Biochemist: What is the target, and what are we starting from?

Structural biologist: It is a cAMP receptor protein from Planctomycetaceae, possibly just one domain of it. The binder is a nanobody.

Biochemist: The target sequence is: MSTTDEKSETITITESQLAYCSMFASLTPSQRQEFLDLAEVETFTAGETILQEGHETRNLWIIFEGECEVLKSTGDDEQQRLASLEQGAVFGEMSFFNPAPHSATVKAVTDVTVLRMSRERYSELEISGLRPAHRIAYETAVVMADRLRKMDHWVSGLLADDVHPQKQEEWSEFRAKLYTHWEF

The starting nanobody is: QVQLVESGGSLVQPGGSLRLSCAASGRTSSIKAMGWFRQAPGKEREFVAAINWKFDLLNYADSAKGRFTLSRDNTKNTVYLQMNSLKPDDTAVYYCAALTRPGRASKEKYYDYWGQGTQVTVSS

Predicted starting complex, target first:
């Protein structure tokens, strides 16, 4: 609850603004509004943790203002920065659709404005408006596929320049296993 | 690197309307948002309204919501603040500001370029 001593501001995200995100561009204005009616606008201050590694919260997040960073524990109470997330980025999607402990921490670098959809609210969307939920799941799968391809290219590049040929063989075996299982 | 020039401030009667303009020049491709802040005599500068470039996301202070409309002209790198139903409490110097690094457009600390201000006076 806000105190009476603080000035307030109102941040409203409209369906036409949501259309700037590729995930929502193919929805109709009415479908985007249906999503917005179930989502929440939230803010975080610089340094706050939005998503904690190892926790099992199920939210889909979209960044509208500011910057976040993705951090992964290295096992010595230290964290490695894996990525920067900017305006338009989506995160939390892996645990949102396939429940698992979060694989990394997402922390605000600046003050941020985000849109949050909880899994519970998303289930209401699935019941009331199947096409918006289906389209969002489809676009999330596209994003994850693109990330997998980028990871594959990046790892392959590192191994090509590495003096450790055994790691290159292990990566090739992993890739073969990954693509073979995909073809079930 | 970014220069901001405000215009349009004047004396108006309560209930009147006024349109402020802010033109950006220089390295305008670095701009991520532009906003308006105001400072009344004896008070701290406060947020009024802002628009971010990527989403055209509009933020309004509660005191401005419903009365003020922020818009921009992409071809001229200009933002406009249309102020309607003006009250004596709106009397202030209005500053245009530009944000060129990631941050929230409603927070003064993220703005790295400022205009010199334009006086708005609402008197009965």
């Amino acid at each position: 609850m806000s105190t009476t001593d603080e000035k307030s501001e109102t941040i409203t995200i409209t369906e036409s603004q949501l259309a700037y995100c590729s995930m929502f561009a193919s929805l109709t204005p009415s479908q985007r509004q249906e999503f917005l009616d179930l989502a929440e606008v939230e803010t975080f201050t610089a340094g706050e943790t939005i998503l904690q590694e190892g926790h099992e919260t199920r939210n889909l997040w979209i960044i509208f203002e500011g910057e976040c960073e993705v951090l992964k524990s290295t096992g010595d109470d230290e964290q490695q920065r894996l990525a920067s997330l900017e305006q338009g980025a989506v995160f939390g999607e892996m645990s949102f659709f396939n429940p698992a402990p979060h694989s990394a921490t997402v922390k605000a670098v600046t003050d941020v404005t985000v849109l949050r959809m909880s899994r519970e609210r998303y289930s209401e969307l699935e019941i009331s408006g199947l096409r918006p939920a289906h389209r969002i799941a489809y676009e999330t799968a596209v994003v994850m596929a693109d990330r997998l391809r980028k990871m594959d290219h990046w790892v392959s590049g590192l191994l090509a320049d590495d003096v450790h040929p055994q790691k290159q063989e292990e990566w090739s075996e992993f890739r073969a296993k990954l693509y073979t299982h995909w073809e079930f | 690197q970014v220069q901001l020039v405000e215009s349009g401030g004047s004396l108006v009667q309560p209930g009147g309307s006024l349109r402020l303009s802010c033109a950006a020049s220089g390295r305008t491709s670095s701009i991520k948002a532009m906003g308006w802040f105001r400072q009344a005599p004896g008070k701290e500068r406060e947020f009024v309204a802002a628009i971010n470039w990527k989403f055209d996301l509009l933020n309004y202070a509660d005191s401005a919501k419903g009365r003020f409309t922020l818009s921009r002209d992409n071809t001229k790198n200009t933002v406009y603040l249309q102020m309607n139903s003006l009250k004596p409490d709106d009397t202030a110097v209005y500053y245009c500001a530009a944000l060129t690094r990631p941050g929230r457009a409603s927070k003064e600390k993220y703005y790295d370029y400022w205009g010199q201000g334009t006086q708005v006076t609402v008197s009965s």

Where do they meet?

Structural biologist: The target's site includes helical Gln17 and Tyr20, strand residues Phe64, Glu65 and Thr113, and loops bearing Gln87 and the acidic Glu9, Glu86 and Asp111. The nanobody engages it mainly through CDR2 and CDR3. Numbering is sequential along each chain and follows no antibody scheme. All structures here are computed rather than measured, as is every verdict on whether binding rises, falls or holds.

Biochemist: What does D56Q+Y110E do to the starting design?

Structural biologist: It is predicted to impair binding. Originally, CDR2's Asp56 hydrogen-bonds to the target's Gln17 and Tyr20, while CDR3's Tyr110 lies against Thr110 and hydrogen-bonds to Asp111. The variant cannot be placed reliably. A glutamate beside Asp111 could be repelled, but either substitution may be responsible.

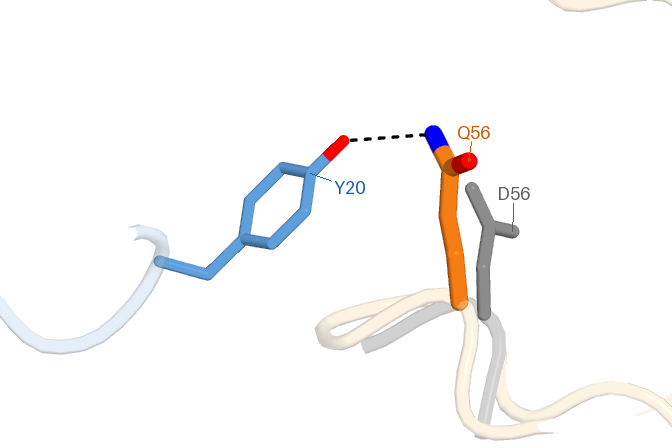
D56Q beside the target's Tyr20, with the old side chain gray, the new one orange and target residues blue. Dashes in these pictures mark polar contacts in a single prediction; a bond that most other predictions lack is treated as absent in the text.

Biochemist: What about K54F, in CDR2?

Structural biologist: Predicted affinity increases. Lys54 touches the target's Gln87 and hydrogen-bonds to its backbone; phenylalanine keeps the contact without the bond. Elsewhere, the binder's Lys32 gains a salt bridge to Glu86, Pro102 meets that same glutamate and Asn59 reaches Ile11, while Lys65 leaves Thr10. The ring may seat the loop better. This becomes the running best.

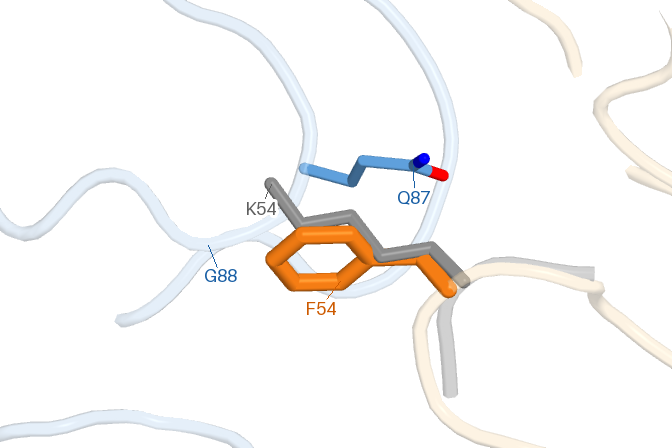
K54F with the target's Gln87 and Gly88.

Biochemist: And F55Y next door?

Structural biologist: That variant is predicted to bind more weakly. The binder's Phe55 nestles among the target's Tyr20, Cys21, Phe64, Gln87 and Gly88. Tyrosine yields no dependable pose, but I suspect this largely nonpolar pocket accommodates the added hydroxyl poorly.

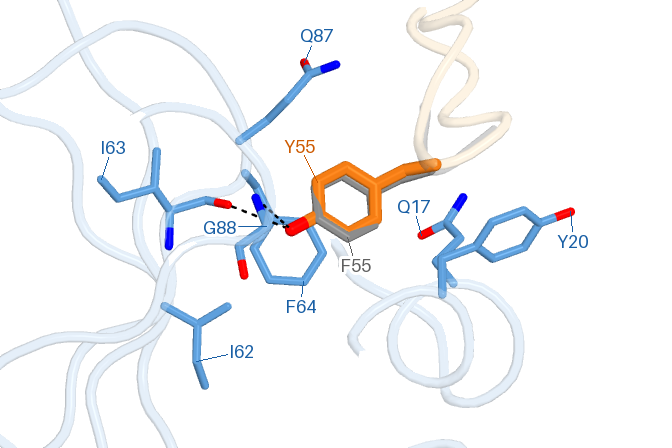
F55Y among target residues including Tyr20, Phe64 and Gln87.

Biochemist: How does F55T+K107N fare?

Structural biologist: It is predicted to be severely damaging, and its placement is uncertain. CDR3's Lys107 only grazes the target's Glu9 and Asp111, whereas Phe55 fills a pocket. A small, polar threonine probably suits that pocket badly, though losing a positive charge near acidic residues could also contribute.

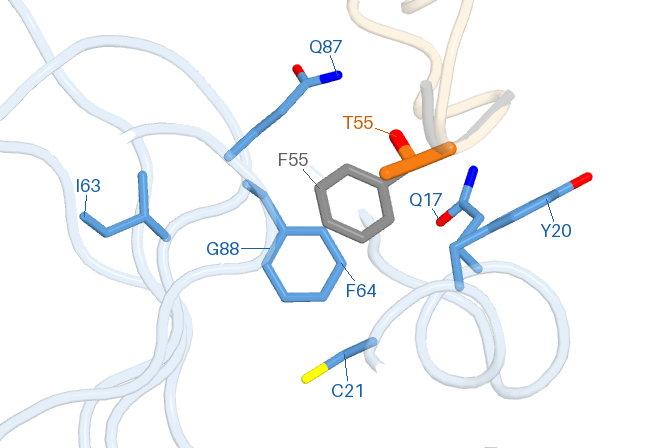
F55T with the target's Tyr20, Cys21, Phe64 and their neighbors.

Biochemist: What happens with L57K, also in CDR2?

Structural biologist: Predicted affinity decreases. Leu57 rests against the target's Ile11, Phe64 and Glu65. There is no trustworthy pose for the lysine, but placing a charge against two hydrophobic residues plausibly costs more than the nearby glutamate repays.

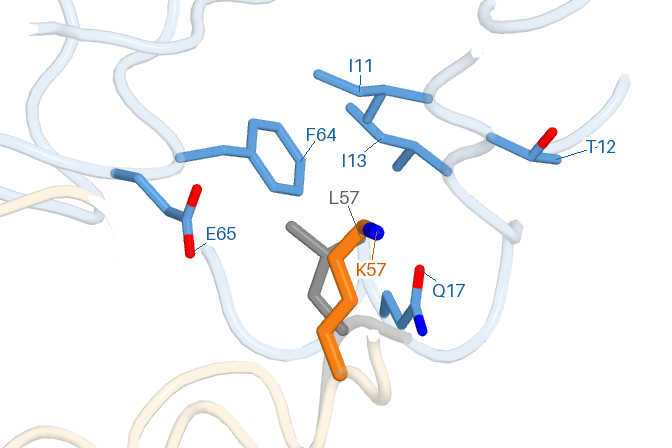
L57K near the target's Ile11, Ile13, Phe64 and Glu65.

Biochemist: And D56Y?

Structural biologist: It is predicted to be tolerated, with binding about unchanged. Tyrosine keeps the hydrogen bond from the binder's backbone to Gln17 and adds contact with the target's Tyr20, while the binder's Asn59 loses touch with Ile11. Gain and loss may cancel. The running best keeps Asp56.

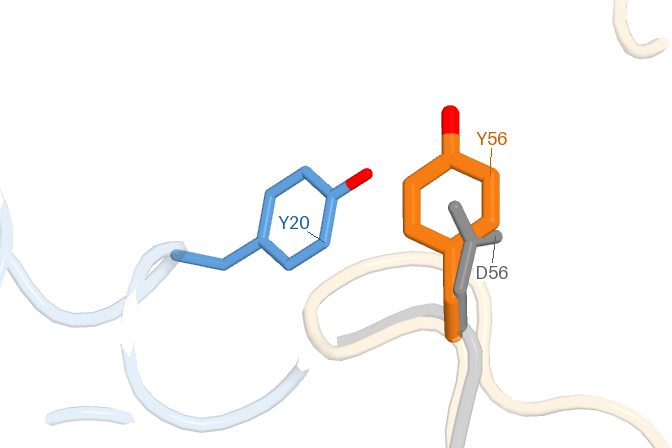
D56Y beside the target's Tyr20.

Biochemist: What comes of F54L+L57I?

Structural biologist: Predicted affinity falls sharply, and no reliable pose emerges. In the running best, Phe54 leans on the target's Gln87, and Leu57 on Ile11, Phe64 and Glu65. Both replacements are hydrophobic, so shape seems to matter: one removes a flat ring, and the other moves a branch closer to the backbone. Their effects cannot be separated.

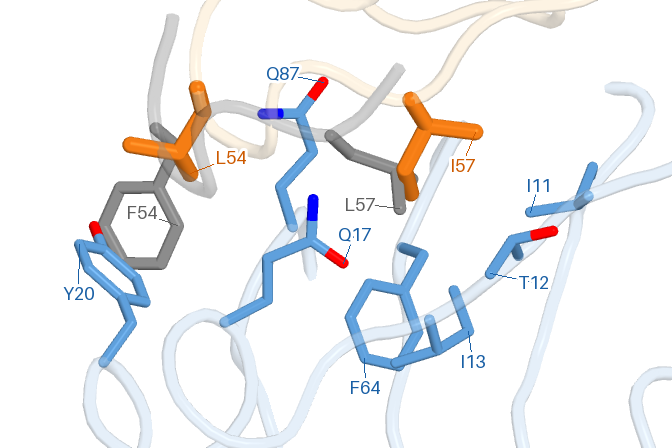
F54L+L57I with target residues including Ile11, Phe64 and Gln87.

Biochemist: In CDR3, what does G103Y+Y110F do?

Structural biologist: It is predicted to impair binding greatly. Gly103 sits close to the target's Glu65, Gly66, Thr110 and Asp111, hardly touching them, so a tyrosine may not fit. Phenylalanine at 110 lacks the hydroxyl for hydrogen bonding to Asp111. Without a credible pose, both explanations remain inferences.

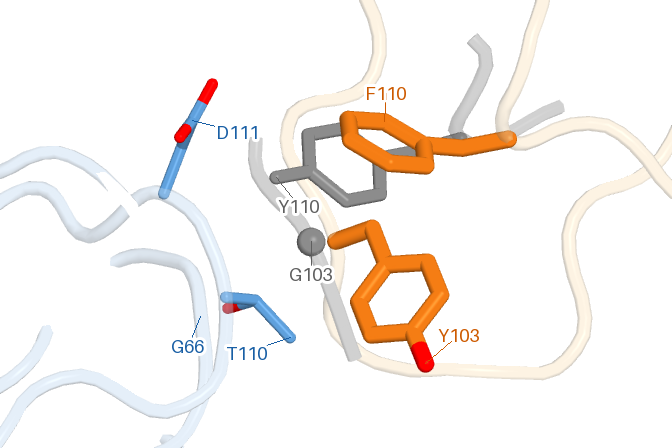
G103Y+Y110F near the target's Gly66, Thr110 and Asp111.

Biochemist: And R104S+Y110S?

Structural biologist: This pair is predicted to bind far more weakly. The binder's Arg104 forms a salt bridge with Glu9, hydrogen-bonds to Thr113 and lies along Thr43, Asp111 and Val112. Serines are probably too short to replace either that network or Tyr110's hold on Asp111, though the variant's position is too uncertain to show it.

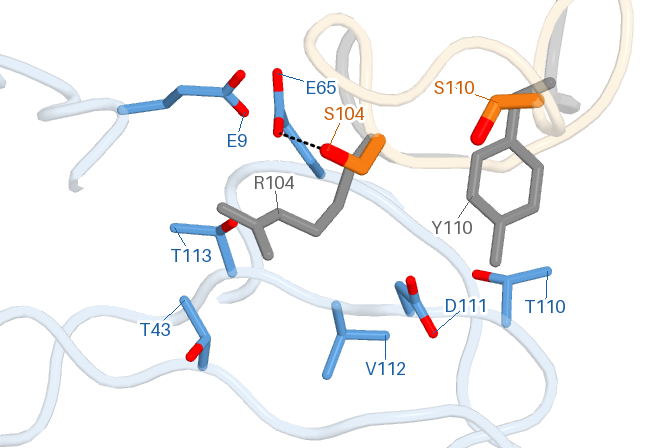
R104S+Y110S with target residues including Glu9, Thr43, Asp111 and Thr113.

Biochemist: Back in CDR2, what about F55I+N59Y?

Structural biologist: The pair is predicted to be advantageous and becomes the running best. Ile55 touches less of the pocket than phenylalanine, but retains the target's Tyr20 and Phe64, and its backbone hydrogen-bonds to Gln17. Where Asn59 merely touches Ile11, Tyr59 also lies against Glu65 and hydrogen-bonds to it and Thr113.

The binder's Phe54 now reaches Phe64, and Asn52 shifts its hydrogen bond from Gln87 to Glu65, while Leu57 loses Ile11 and Arg104 loses its packing against Val112. Tyrosine's longer reach is an appealing explanation, but neither substitution appears alone.

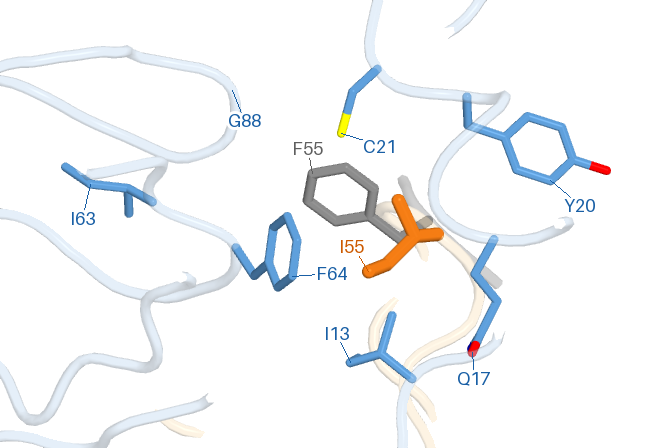
F55I among target residues including Gln17, Tyr20 and Phe64.

Biochemist: On that background, what does D56Y+L99M do?

Structural biologist: It is predicted to bind more tightly, and both substitutions join the running best. Tyr56 again keeps the backbone bond to Gln17 and adds contact with the target's Tyr20. The binder's Asn52 trades Glu65 for the backbone of Phe64, and Leu57 gains Ile13. Neither leucine nor methionine at CDR3 position 99 contacts the target steadily. Since D56Y alone is neutral on the earlier background, the gain could reflect its new neighbors, an indirect effect of Met99, or both.

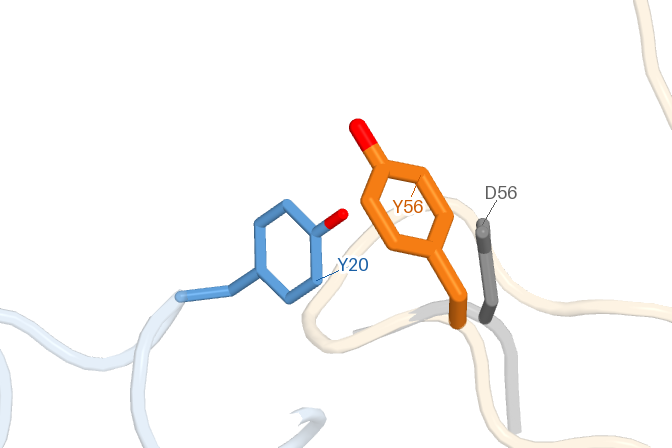
D56Y next to the target's Tyr20.

Biochemist: How about K107R+E108L?

Structural biologist: Predicted affinity stays about level, so neither is kept. The binder's Lys107 by now forms a salt bridge with Glu6; arginine pairs with Asp111 instead, apparently an even exchange. Position 108 has no lasting target contact with either side chain.

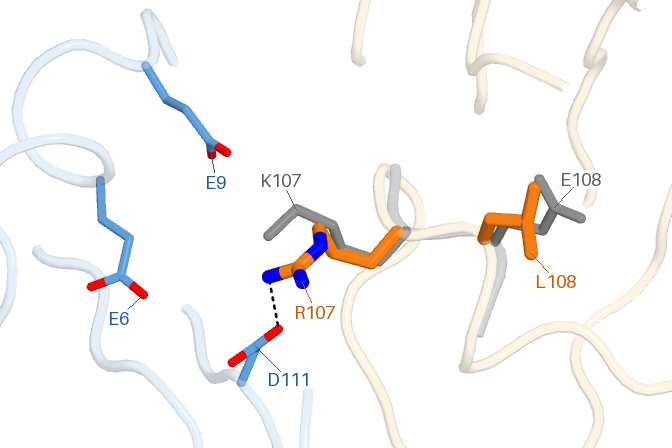
K107R+E108L with the target's Glu6, Glu9 and Asp111.

Biochemist: And K107R by itself?

Structural biologist: It is predicted to be tolerated, without any gain. Arginine bridges to both the target's Glu6 and Asp111, where lysine pairs only with Glu6. Salt bridges exposed to water often add little, which may apply here. Lys107 stays.

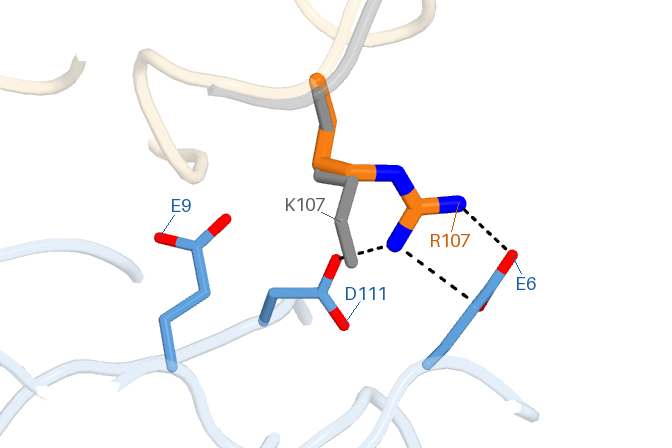
K107R near the target's Glu6, Glu9 and Asp111.

Biochemist: What about S29F+K107R?

Structural biologist: Binding is predicted to remain much the same, and the running best stands. Position 29, in CDR1, makes no steady contact as serine or phenylalanine, and Arg107 swaps the target's Glu6 for Asp111. Either positive side chain seems to serve beside this acidic patch.

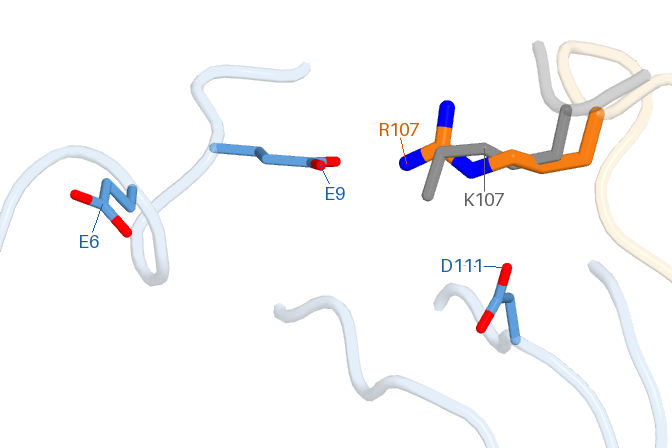
K107R and the target's acidic Glu6, Glu9 and Asp111.

Biochemist: What does Y56G+Y110T do?

Structural biologist: Predicted affinity drops steeply. Gly56 preserves the backbone bond to Gln17 but gives up contact with the target's Tyr20. Threonine at binder position 110 loses the tyrosine's packing and hydrogen bonds around Asp111, and Arg104 slips off Thr43. Both loops lose contacts, so the cost may be shared.

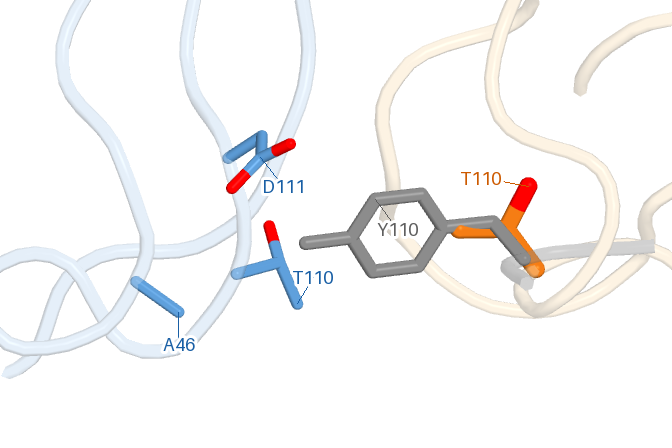
Y110T with the target's Ala46, Thr110 and Asp111.

Biochemist: And G103A+Y110I?

Structural biologist: It is predicted to be highly damaging. Ala103 gains a contact with the target's Thr110, and the binder's Leu57 picks up Glu65 and Thr113. However, Ile110 has no stable contact with the target, and Arg104 loses its hydrogen bond to Val112's backbone. Losing the tyrosine is a likely cause, though alanine could also disturb the loop.

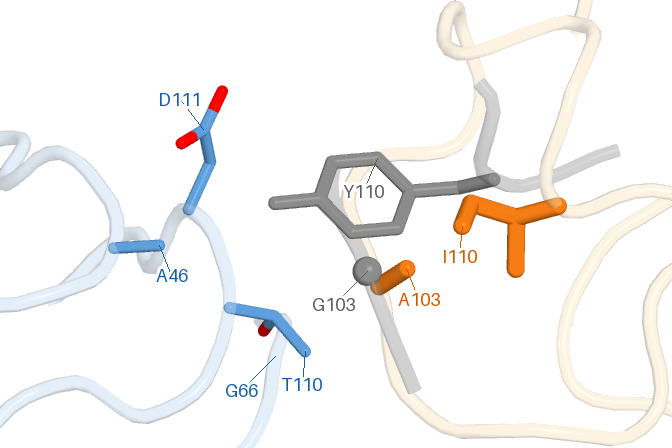
G103A+Y110I near the target's Ala46, Gly66, Thr110 and Asp111.

Biochemist: Which design comes out best overall?

Structural biologist: The one carrying K54F+F55I+D56Y+N59Y+L99M. It is predicted to bind far more tightly than the start, and its interface is modelled with confidence.

Its sequence is: QVQLVESGGSLVQPGGSLRLSCAASGRTSSIKAMGWFRQAPGKEREFVAAINWFIYLLYYADSAKGRFTLSRDNTKNTVYLQMNSLKPDDTAVYYCAAMTRPGRASKEKYYDYWGQGTQVTVSS

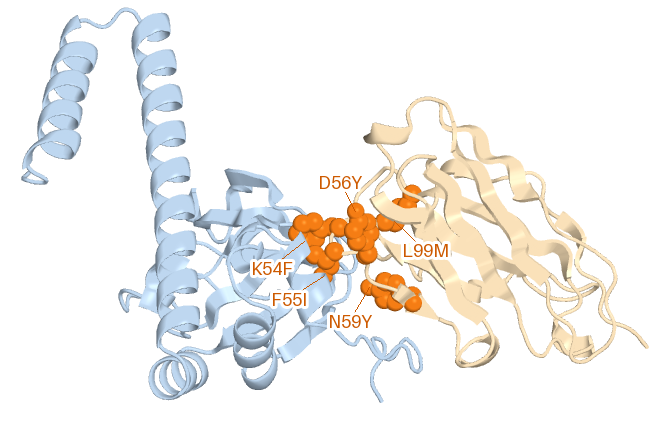
The final complex, with the target pale blue, the binder pale orange and side chains that differ from the start as orange spheres.

Biochemist: So what does this target want from a binder?

Structural biologist: The predictions favor a hydrophobic, aromatic CDR2: Phe54 against the target's Phe64 and Gln87, a nonpolar residue such as Ile55 against Tyr20 and Phe64, Tyr56 beside Tyr20, and Leu57 by Ile13. Hydrogen bonds border this patch, from the binder's Asn52 to Phe64's backbone and from Tyr59 to Glu65 and Thr113.

In CDR3, they favor keeping Gly103, the long Arg104 and Tyr110, whose ring and hydroxyl suit the target's Thr110 and Asp111. Every variant replacing that tyrosine is predicted to bind more weakly, although each carries a second substitution. Positive charges suit the acidic rim, with Lys32 facing the target's Glu86 and lysine or arginine at 107 near Glu6 and Asp111.

The predictions argue against a hydroxyl at binder position 55, lysine at 57, and assuming that hydrophobic residues at 54 and 57 are interchangeable. They show no benefit from added hydrophobic bulk at 29 or 108, which make no steady contact with the target.